Reading a nanobody interface on adenylyl-sulfate kinase

A phenylalanine projects from a helix at the heart of this binding site, with isoleucines and other nonpolar side chains around it. The target is adenylyl-sulfate kinase from Candidatus Pelagibacteraceae, and the binder is a nanobody. All structures and binding effects here were computed, and only experiments could confirm them.

Target sequence: MKHRLIKNKGILFWITGYSGSGKTKISNKIKSFVEKKFGKTIVLSGDNFRQKFKINSYDKKSRIMLGNQYTNFLKIILDQKINIIFTVVGLYDQIRKYNVKKIDNYIEIFIDAKIKDIKINSKKMHYKKKQKNILGIDLKPELPKKSDITIKNNFKISTDQIARKIIDRLNKYEH

Starting nanobody: DVQLVESGGGLVQPGGSLRLSCAASESSFSIYNMAWYRQGPGEQRELVAVILSDGITGYADSVKGRFTISRDNAKNMVYLLMSNLRPEDTAVYYCNRALGGPWGQGTQVTVSS

A model of the two together, with the target as the first chain:
């Protein structure tokens, strides 16, 4: 069965999950497939946005506000028929609901990795230092329940294998 | 990091044109995605136009076909050419890195007969 997308709009591939879940590596590994199948594609991330804004608070309200603002930025590019693979923690329902409302071609990909597995396998320093406002430790997430693609990452298979699973699922879409 | 100074605003009649300039301090300007924002009276700041480091551009629906964003990486400049200006384009215009950064003072554009 094929899922149909609007031809004159770019596709947003929203890759969400905890910090350290493998989002960045996976996004880089699927880019060539996405570009071949769906056309011109760029990779962006929310991490640079937060760093450059020097936001003092990573609380729920601030995360939702920034998520919505980034979605507005992404829409401007998507409306030029350019696809975006976007990696973001983004684990609040209001952010994802806003994406559905604003983005014509929205494919949500949840990399479902458990915090315990991330702590063992991740190089991310904020899990190893006592930092505050970490989603899944200090802040309660609102995990997606009905993402278009959900892949469990327990770090027992390679990121190449995870990327292939995502690619297989993306083959169900027509643009 | 990078200081951004907006200029080129002014008073213009409806239908007129202005070119806004954004000068960046001495930095690796060419690697950044840049954007123009505006804030009208009593309004929230809104994204108007973007230009990526590789030259890809994008525009808000309200300005498509009337505004053109460009960059000159050799001069560390971003421009916004505004044509066919309308009273609702009245705002303080700001440039920024598209991924964030501190806001400058902006440049006022007033469209009034």
């Amino acid at each position: 069965m094929k899922h149909r997308l609007i031809k004159n709009k770019g596709i947003l591939f929203w890759i969400t999950g905890y910090s350290g879940s493998g989002k960045t590596k996976i996004s880089n590994k699927i880019k060539s497939f996405v570009e071949k199948k769906f056309g011109k594609t760029i990779v962006l991330s929310g991490d640079n946005f937060r760093q450059k804004f020097k936001i003092n608070s990573y609380d729920k309200k601030s995360r939702i506000m920034l998520g919505n603002q980034y979605t507005n930025f992404l829409k401007i590019i998507l409306d030029q028929k350019i696809n975006i693979i976007f990696t973001v923690v983004g684990l609040y329902d209001q952010i994802r609901k806003y994406n559905v409302k604003k983005i014509d071609n929205y494919i949500e990909i949840f990399i479902d990795a458990k915090i315990k597995d991330i702590k063992i396998n991740s190089k991310k320093m904020h899990y190893k230092k006592k930092q505050k406002n970490i989603l899944g430790i200090d802040l309660k997430p609102e995990l997606p329940k009905k993402s278009d693609i959900t892949i469990k990452n327990n770090f027992k298979i390679s990121t190449d294998q995870i990327a292939r699973k995502i690619i297989d699922r993306l083959n169900k879409y027509e643009h | 990091d990078v200081q951004l100074v907006e200029s080129g605003g002014g008073l213009v009649q409806p239908g007129g044109s202005l070119r806004l300039s954004c000068a960046a301090s001495e930095s690796s300007f060419s690697i950044y995605n840049m954007a123009w924002y505006r804030q009208g009276p009593g309004e929230q700041r809104e994204l108007v136009a973007v230009i990526l480091s590789d030259g890809i551009t994008g525009y808000a629906d309200s300005v498509k076909g009337r505004f053109t964003i460009s960059r000159d990486n050799a001069k560390n400049m971003v421009y916004l050419l505004m044509s066919n200006l309308r009273p609702e384009d009245t705002a303080v215009y700001y440039c920024n890195r598209a991924l964030g950064g501190p806001w400058g003072q902006g440049t006022q554009v007033t469209v009034s007969s």

Residues are numbered sequentially along each chain, without an antibody numbering scheme. At the start, the binder's Leu47 (framework), Val50 and Leu52 (CDR2) and Ala98 (CDR3) gathered around that phenylalanine, the target's Phe73. The binder's Leu99 lay against the target's Phe49 and Tyr70. Each variant was made from, and compared with, the best design so far, called the template.

1. Tyr59→Val versus the template: predicted to be stronger. This CDR2 position only grazed the target's Ile76 and Gln80, whether it held the large aromatic ring or the compact valine. The binder's Val50, however, gained contact with Ile76. The benefit may therefore have been indirect, with the neighbouring residues settling better against the helix. This variant became the template.

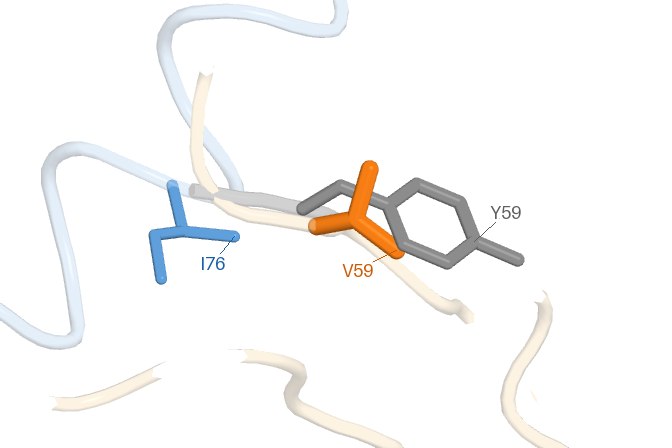
Tyr59→Val beside the target's Ile76, with the old side chain gray, the new one orange and target residues blue. Each close-up shows one of several predicted models, with close polar atoms joined by dashes; the text goes by what most predictions agree on, which may be fewer bonds.

2. The predicted affinity for Ala98→Trp was severely compromised. The small CDR3 alanine had rested on the target's Phe73. Tryptophan reached Ile42, Leu44 and Ile77 as well, but the pose shifted, pulling the binder's Val50 off Phe73 and Ile76, and its Leu52 off Phe73. A new salt bridge from binder Asp61 to target Lys75 evidently did not compensate. Alanine stayed.

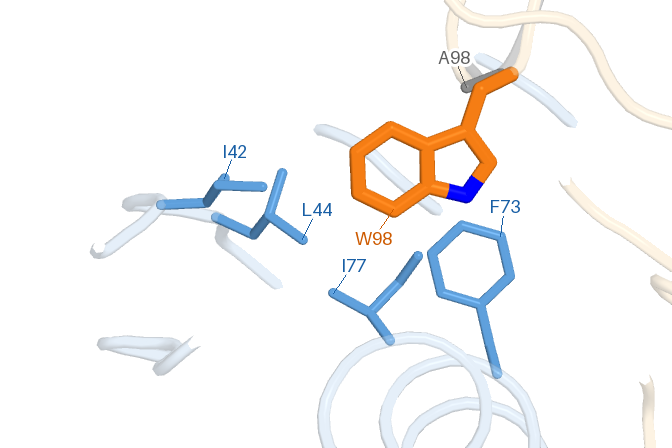
Ala98→Trp with the target's Ile42, Leu44, Phe73 and Ile77, the old binder laid onto the new pose.

3. With Asp54→Glu introduced, the computed affinity held roughly steady. Neither acid made a lasting target contact from this CDR2 position, so the longer side chain apparently had little to act on. The binder's Ala98 picked up the target's Phe53, without evident benefit. The template was unchanged.

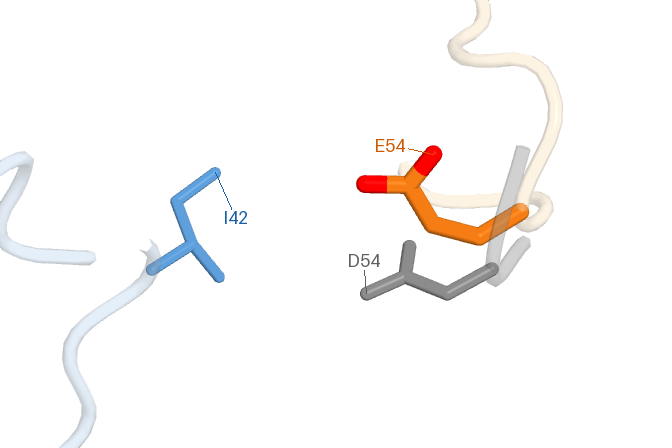
Asp54→Glu near the target's Ile42.

4. All told, the Thr57→Ala variant was predicted to bind more strongly. Both threonine and alanine at this CDR2 position merely brushed the target's Ile77 and Gln80, so the contacts did not explain the gain. Shedding a hydroxyl and some bulk may have eased the loop's fit. Ala57 joined Val59 in the template.

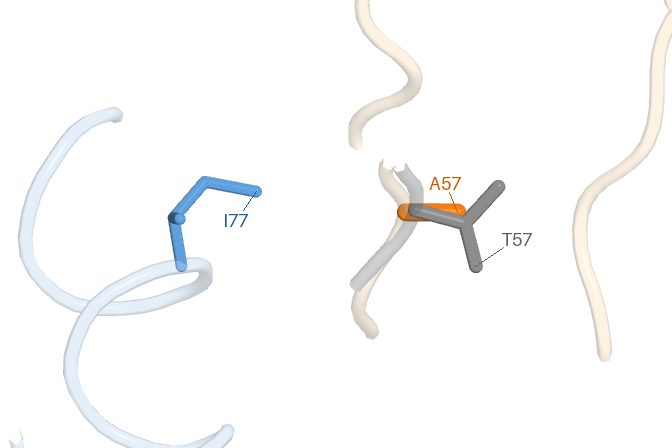
Thr57→Ala beside the target's Ile77.

5. If Gly58→Thr were made, binding would be expected to suffer badly. The CDR2 glycine lay lightly against the target's Ile76, Ile77 and Gln80, and with threonine no reliable pose emerged. Glycine has no side chain and permits unusual backbone angles, and either property could have mattered here. It was retained.

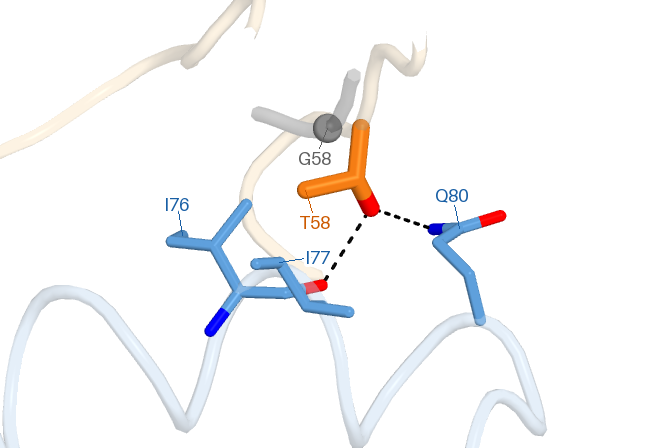
Gly58→Thr with the target's Ile76, Ile77 and Gln80.

6. Ala98→Trp was built again, now on the template carrying Ala57, and was predicted to be by far the weaker binder. Alanine had touched the target's Phe49 and Phe73, whereas tryptophan met Leu44 and Ile77 in a displaced pose. The binder's Val50 and Leu52 lost Phe73, and its Ile56 lost Ile77. New contacts formed, including a hydrogen bond from binder Gln44 to target Gln69 and a salt bridge from binder Asp54 to target Lys40, but they seemed a poor exchange for the nonpolar packing. The mutation was again discarded.

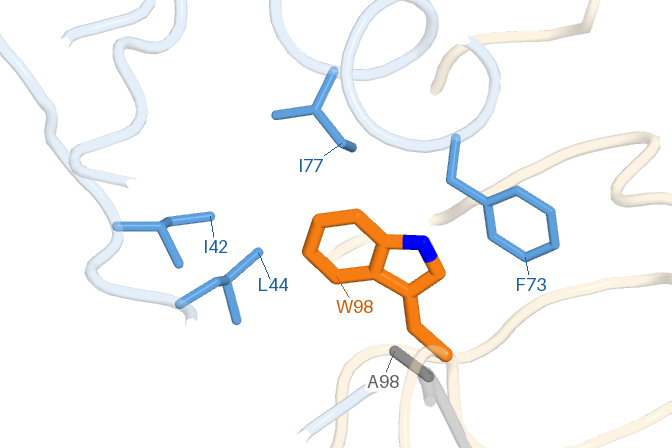
Ala98→Trp with the target's Ile42, Leu44, Phe73 and Ile77, the old binder superimposed on the new pose.

7. Ile56→Gly versus the template: much weaker in the prediction. The CDR2 isoleucine had packed against the target's Ile77, and glycine kept no stable contact, although the binder's Leu52 now reached Ile77. The mutation probably both uncovered a nonpolar patch and loosened the loop. Ile56 stayed.

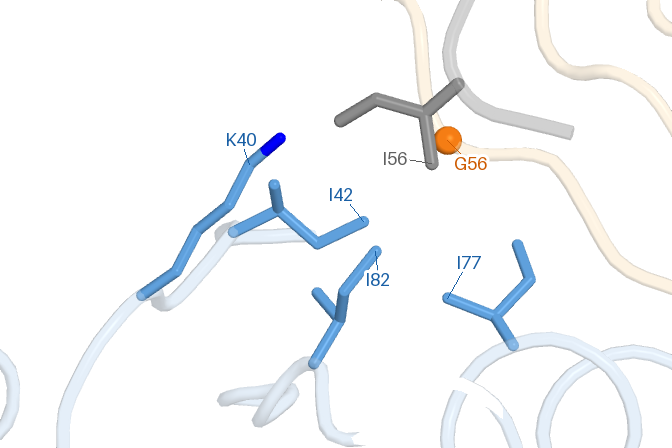
Ile56→Gly among the target's Lys40, Ile42, Ile77 and Ile82.

8. For Gly58→Leu, the modelled affinity was heavily compromised. Glycine's close approach to the target's Ile76, Ile77 and Gln80 again gave way to an uncertain pose. Since polar threonine and nonpolar leucine fared alike, space or backbone shape was a likelier cause than polarity. The template kept its glycine.

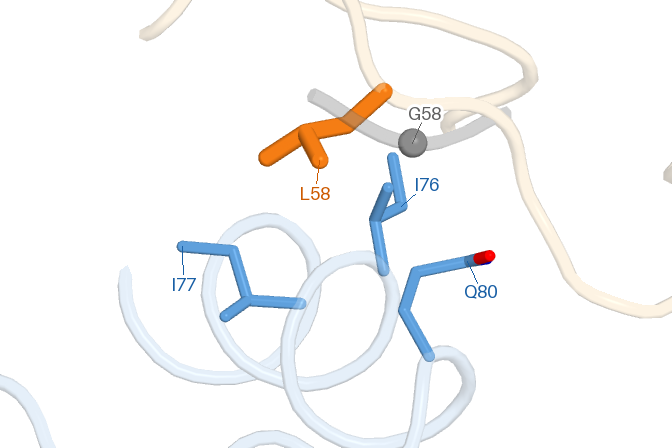
Gly58→Leu with the target's Ile76, Ile77 and Gln80.

9. With Leu52→Met introduced, the predicted affinity fell. Leucine had packed on the target's Phe73, while the longer, more flexible methionine left that ring for Ile42 and Leu44 on the strand. The binder's Asn33 gained Phe73 and its Leu99 gained Phe53, but these apparently did not replace the lost CDR2 contact. Methionine was not kept.

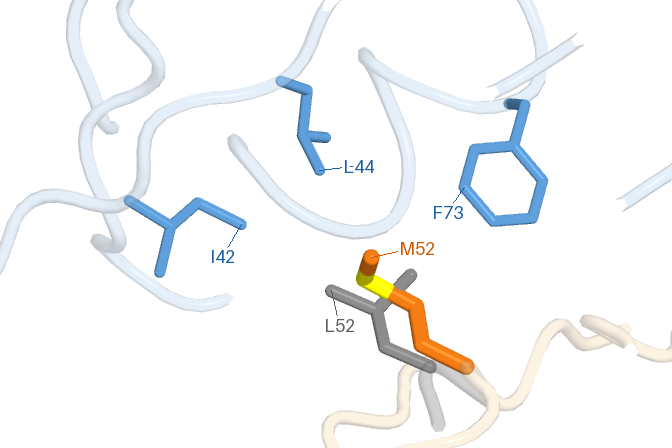
Leu52→Met with the target's Ile42, Leu44 and Phe73.

10. Overall, the Leu99→Met variant was computed to bind about as well as the template. Both CDR3 side chains lay against the target's Phe49, Gln69 and Tyr70, and methionine traded Leu66 for Phe73. This patch seemed to accept either nonpolar shape. Leu99 remained.

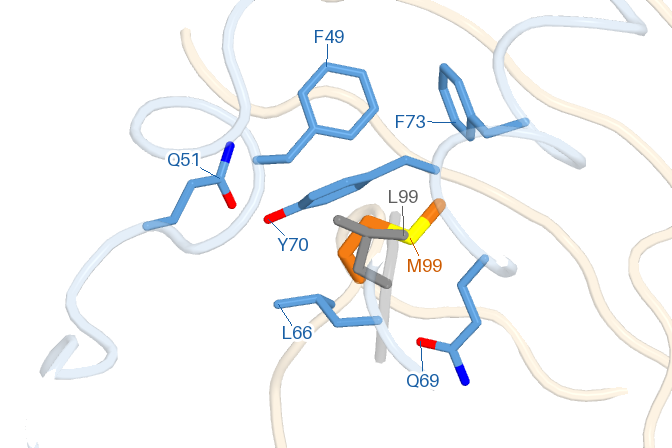
Leu99→Met among the target's Phe49, Gln51, Leu66, Gln69, Tyr70 and Phe73.

11. If Leu52→Ile were made, the prediction was that binding would improve. Isoleucine kept leucine's contact with the target's Phe73 and added Leu44, while the binder's Tyr32 gained Gln51. Unlike methionine, it reached the strand without abandoning the ring, perhaps because branching next to the backbone held it in a suitable orientation. Ile52 entered the template.

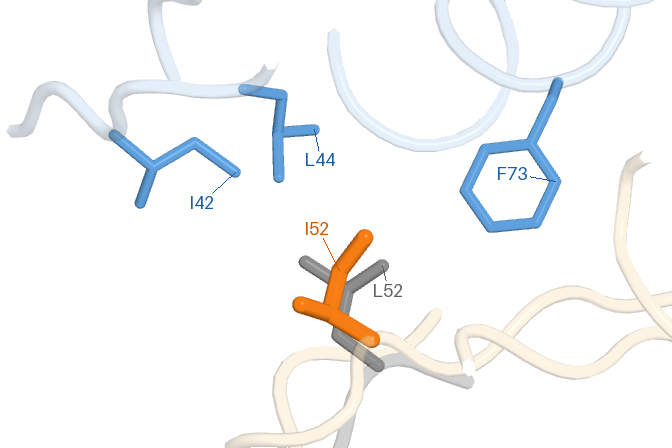
Leu52→Ile with the target's Ile42, Leu44 and Phe73.

12. The Val50→Ile variant, built from that new template, was modelled as the weaker binder. The CDR2 valine had touched the target's Phe73, Ile76 and Ile77, and isoleucine lost Ile77. Its neighbours in the binder rearranged: Ile52 left Phe73 and gained Ile77, Tyr37 and Leu47 gained Phe73, and Leu47 lost Asn72. Even one extra carbon appeared to disturb a snug cluster. Val50 stayed.

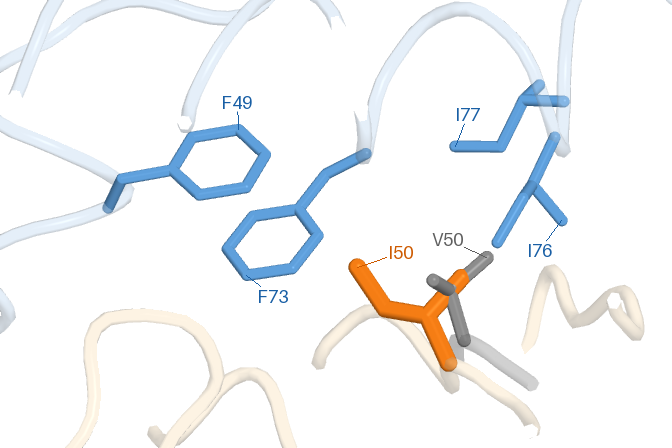
Val50→Ile with the target's Phe49, Phe73, Ile76 and Ile77.

13. Arg97→Ile versus the template: about equivalent in predicted binding. The CDR3 arginine had sat near the target's Lys52, a pairing of positive charges. Isoleucine removed that pairing but only skimmed Phe49, and the binder's Ile56 lost Ile77. Either the repulsion was mild or lost packing offset its relief. Arg97 was kept.

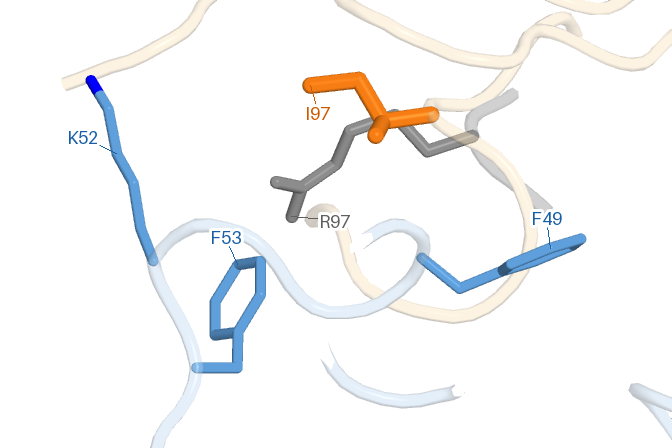
Arg97→Ile with the target's Phe49, Lys52 and Phe53.

14. The computed affinity for Ala98→Leu was compromised. Leucine touched the target's Phe49 and Phe73 just as alanine had, so the contacts alone did not account for the loss. Taken with tryptophan, the result suggested little spare room beside these rings. Alanine remained.

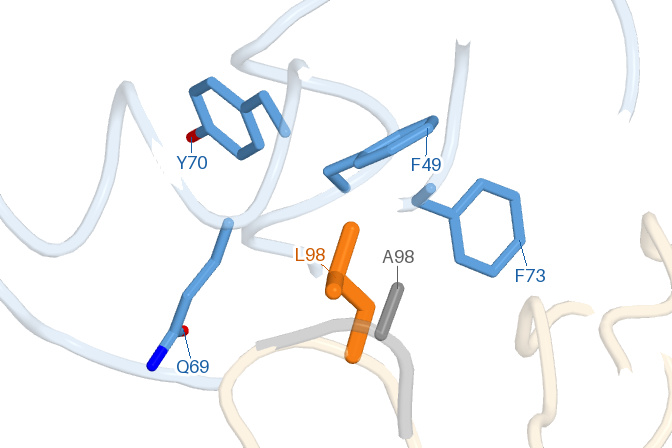
Ala98→Leu with the target's Phe49, Gln69, Tyr70 and Phe73.

15. With Val59→Leu introduced, the predicted affinity hardly moved. Valine had grazed the target's Ile76, and leucine grazed Gln80 too. Elsewhere, the binder's Ala35 gained Phe73, its Ile56 lost Ile77, and its Leu99 lost Leu66 and Tyr70. This peripheral position seemed to suit either aliphatic residue better than the original tyrosine. Val59 stayed.

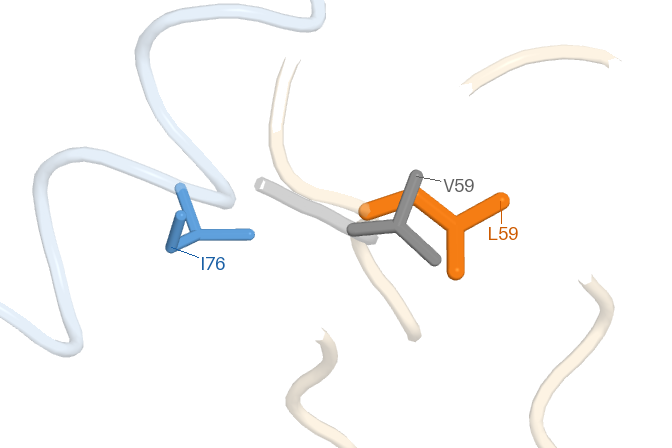
Val59→Leu beside the target's Ile76.

16. All told, the Ala98→Lys variant was expected to bind far more weakly. In a shifted pose, lysine gave up alanine's contacts with the target's Phe49 and Phe73 and hydrogen-bonded to the backbone of its Val100 and Ile103. The binder's Tyr32, Asn33 and Ile52 lost their links to Gln51, Asn48 and Leu44, respectively. A long, charged side chain presumably could not be housed against the aromatic rings, and it was not adopted.

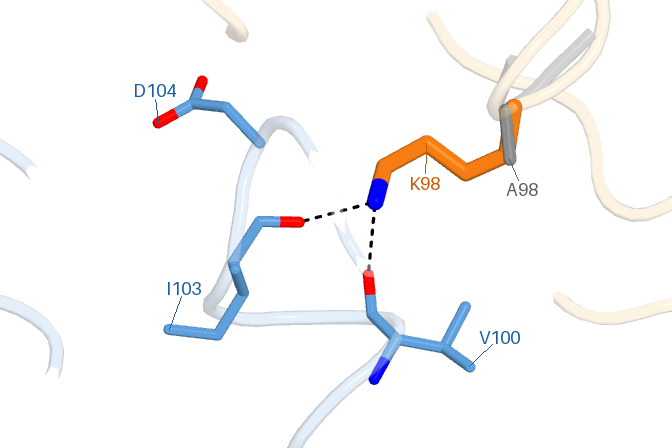
Ala98→Lys with the target's Val100, Ile103 and Asp104, the old binder laid onto the new pose.

The best design overall was the template from variant 11, carrying Leu52→Ile, Thr57→Ala and Tyr59→Val, all in CDR2. It was predicted to bind far better than the starting nanobody, and its interface was modelled with confidence.

Final nanobody: DVQLVESGGGLVQPGGSLRLSCAASESSFSIYNMAWYRQGPGEQRELVAVIISDGIAGVADSVKGRFTISRDNAKNMVYLLMSNLRPEDTAVYYCNRALGGPWGQGTQVTVSS

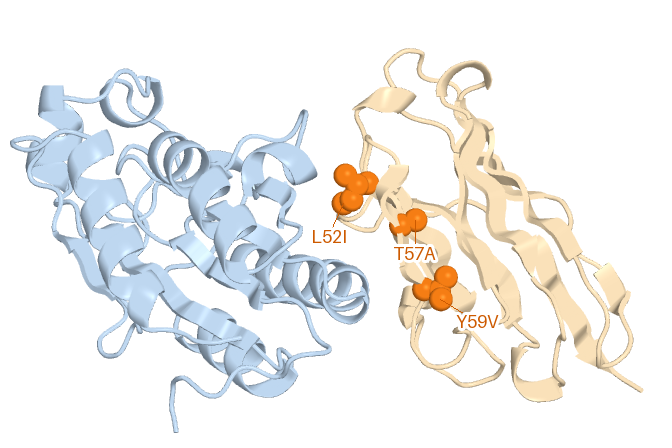
The whole final complex, with the target pale blue, the binder pale orange and the side chains that differ from the start as orange spheres.

For this target, the predictions favored closely fitted nonpolar side chains around its Phe73, Ile76 and Ile77. On the binder, that meant valine at 50, isoleucine at 52 spanning the target's Phe73 and Leu44, and isoleucine at 56 covering Ile42 and Ile77. Binder position 98 did best with alanine against Phe49 and Phe73, while 99 accepted leucine or methionine against Phe49 and Tyr70. Along the edge of the helix, the preferred binder residues were alanine at 57, glycine at 58, and valine or leucine at 59.

Polar support in the final model came from binder Glu26 pairing with target Lys52 and binder Asn33 hydrogen-bonding to target Asn48, though neither was tested by mutation. The like-charge pair of binder Asp61 and target Asp79 also went untested, and replacing the binder's Arg97 with isoleucine brought no clear gain. The predictions argued against bulk or charge at binder position 98, a side chain at 58, enlarging Val50, methionine at 52 and stripping away Ile56. New contacts were generally a poor trade when they pulled CDR2 off the target's Phe73.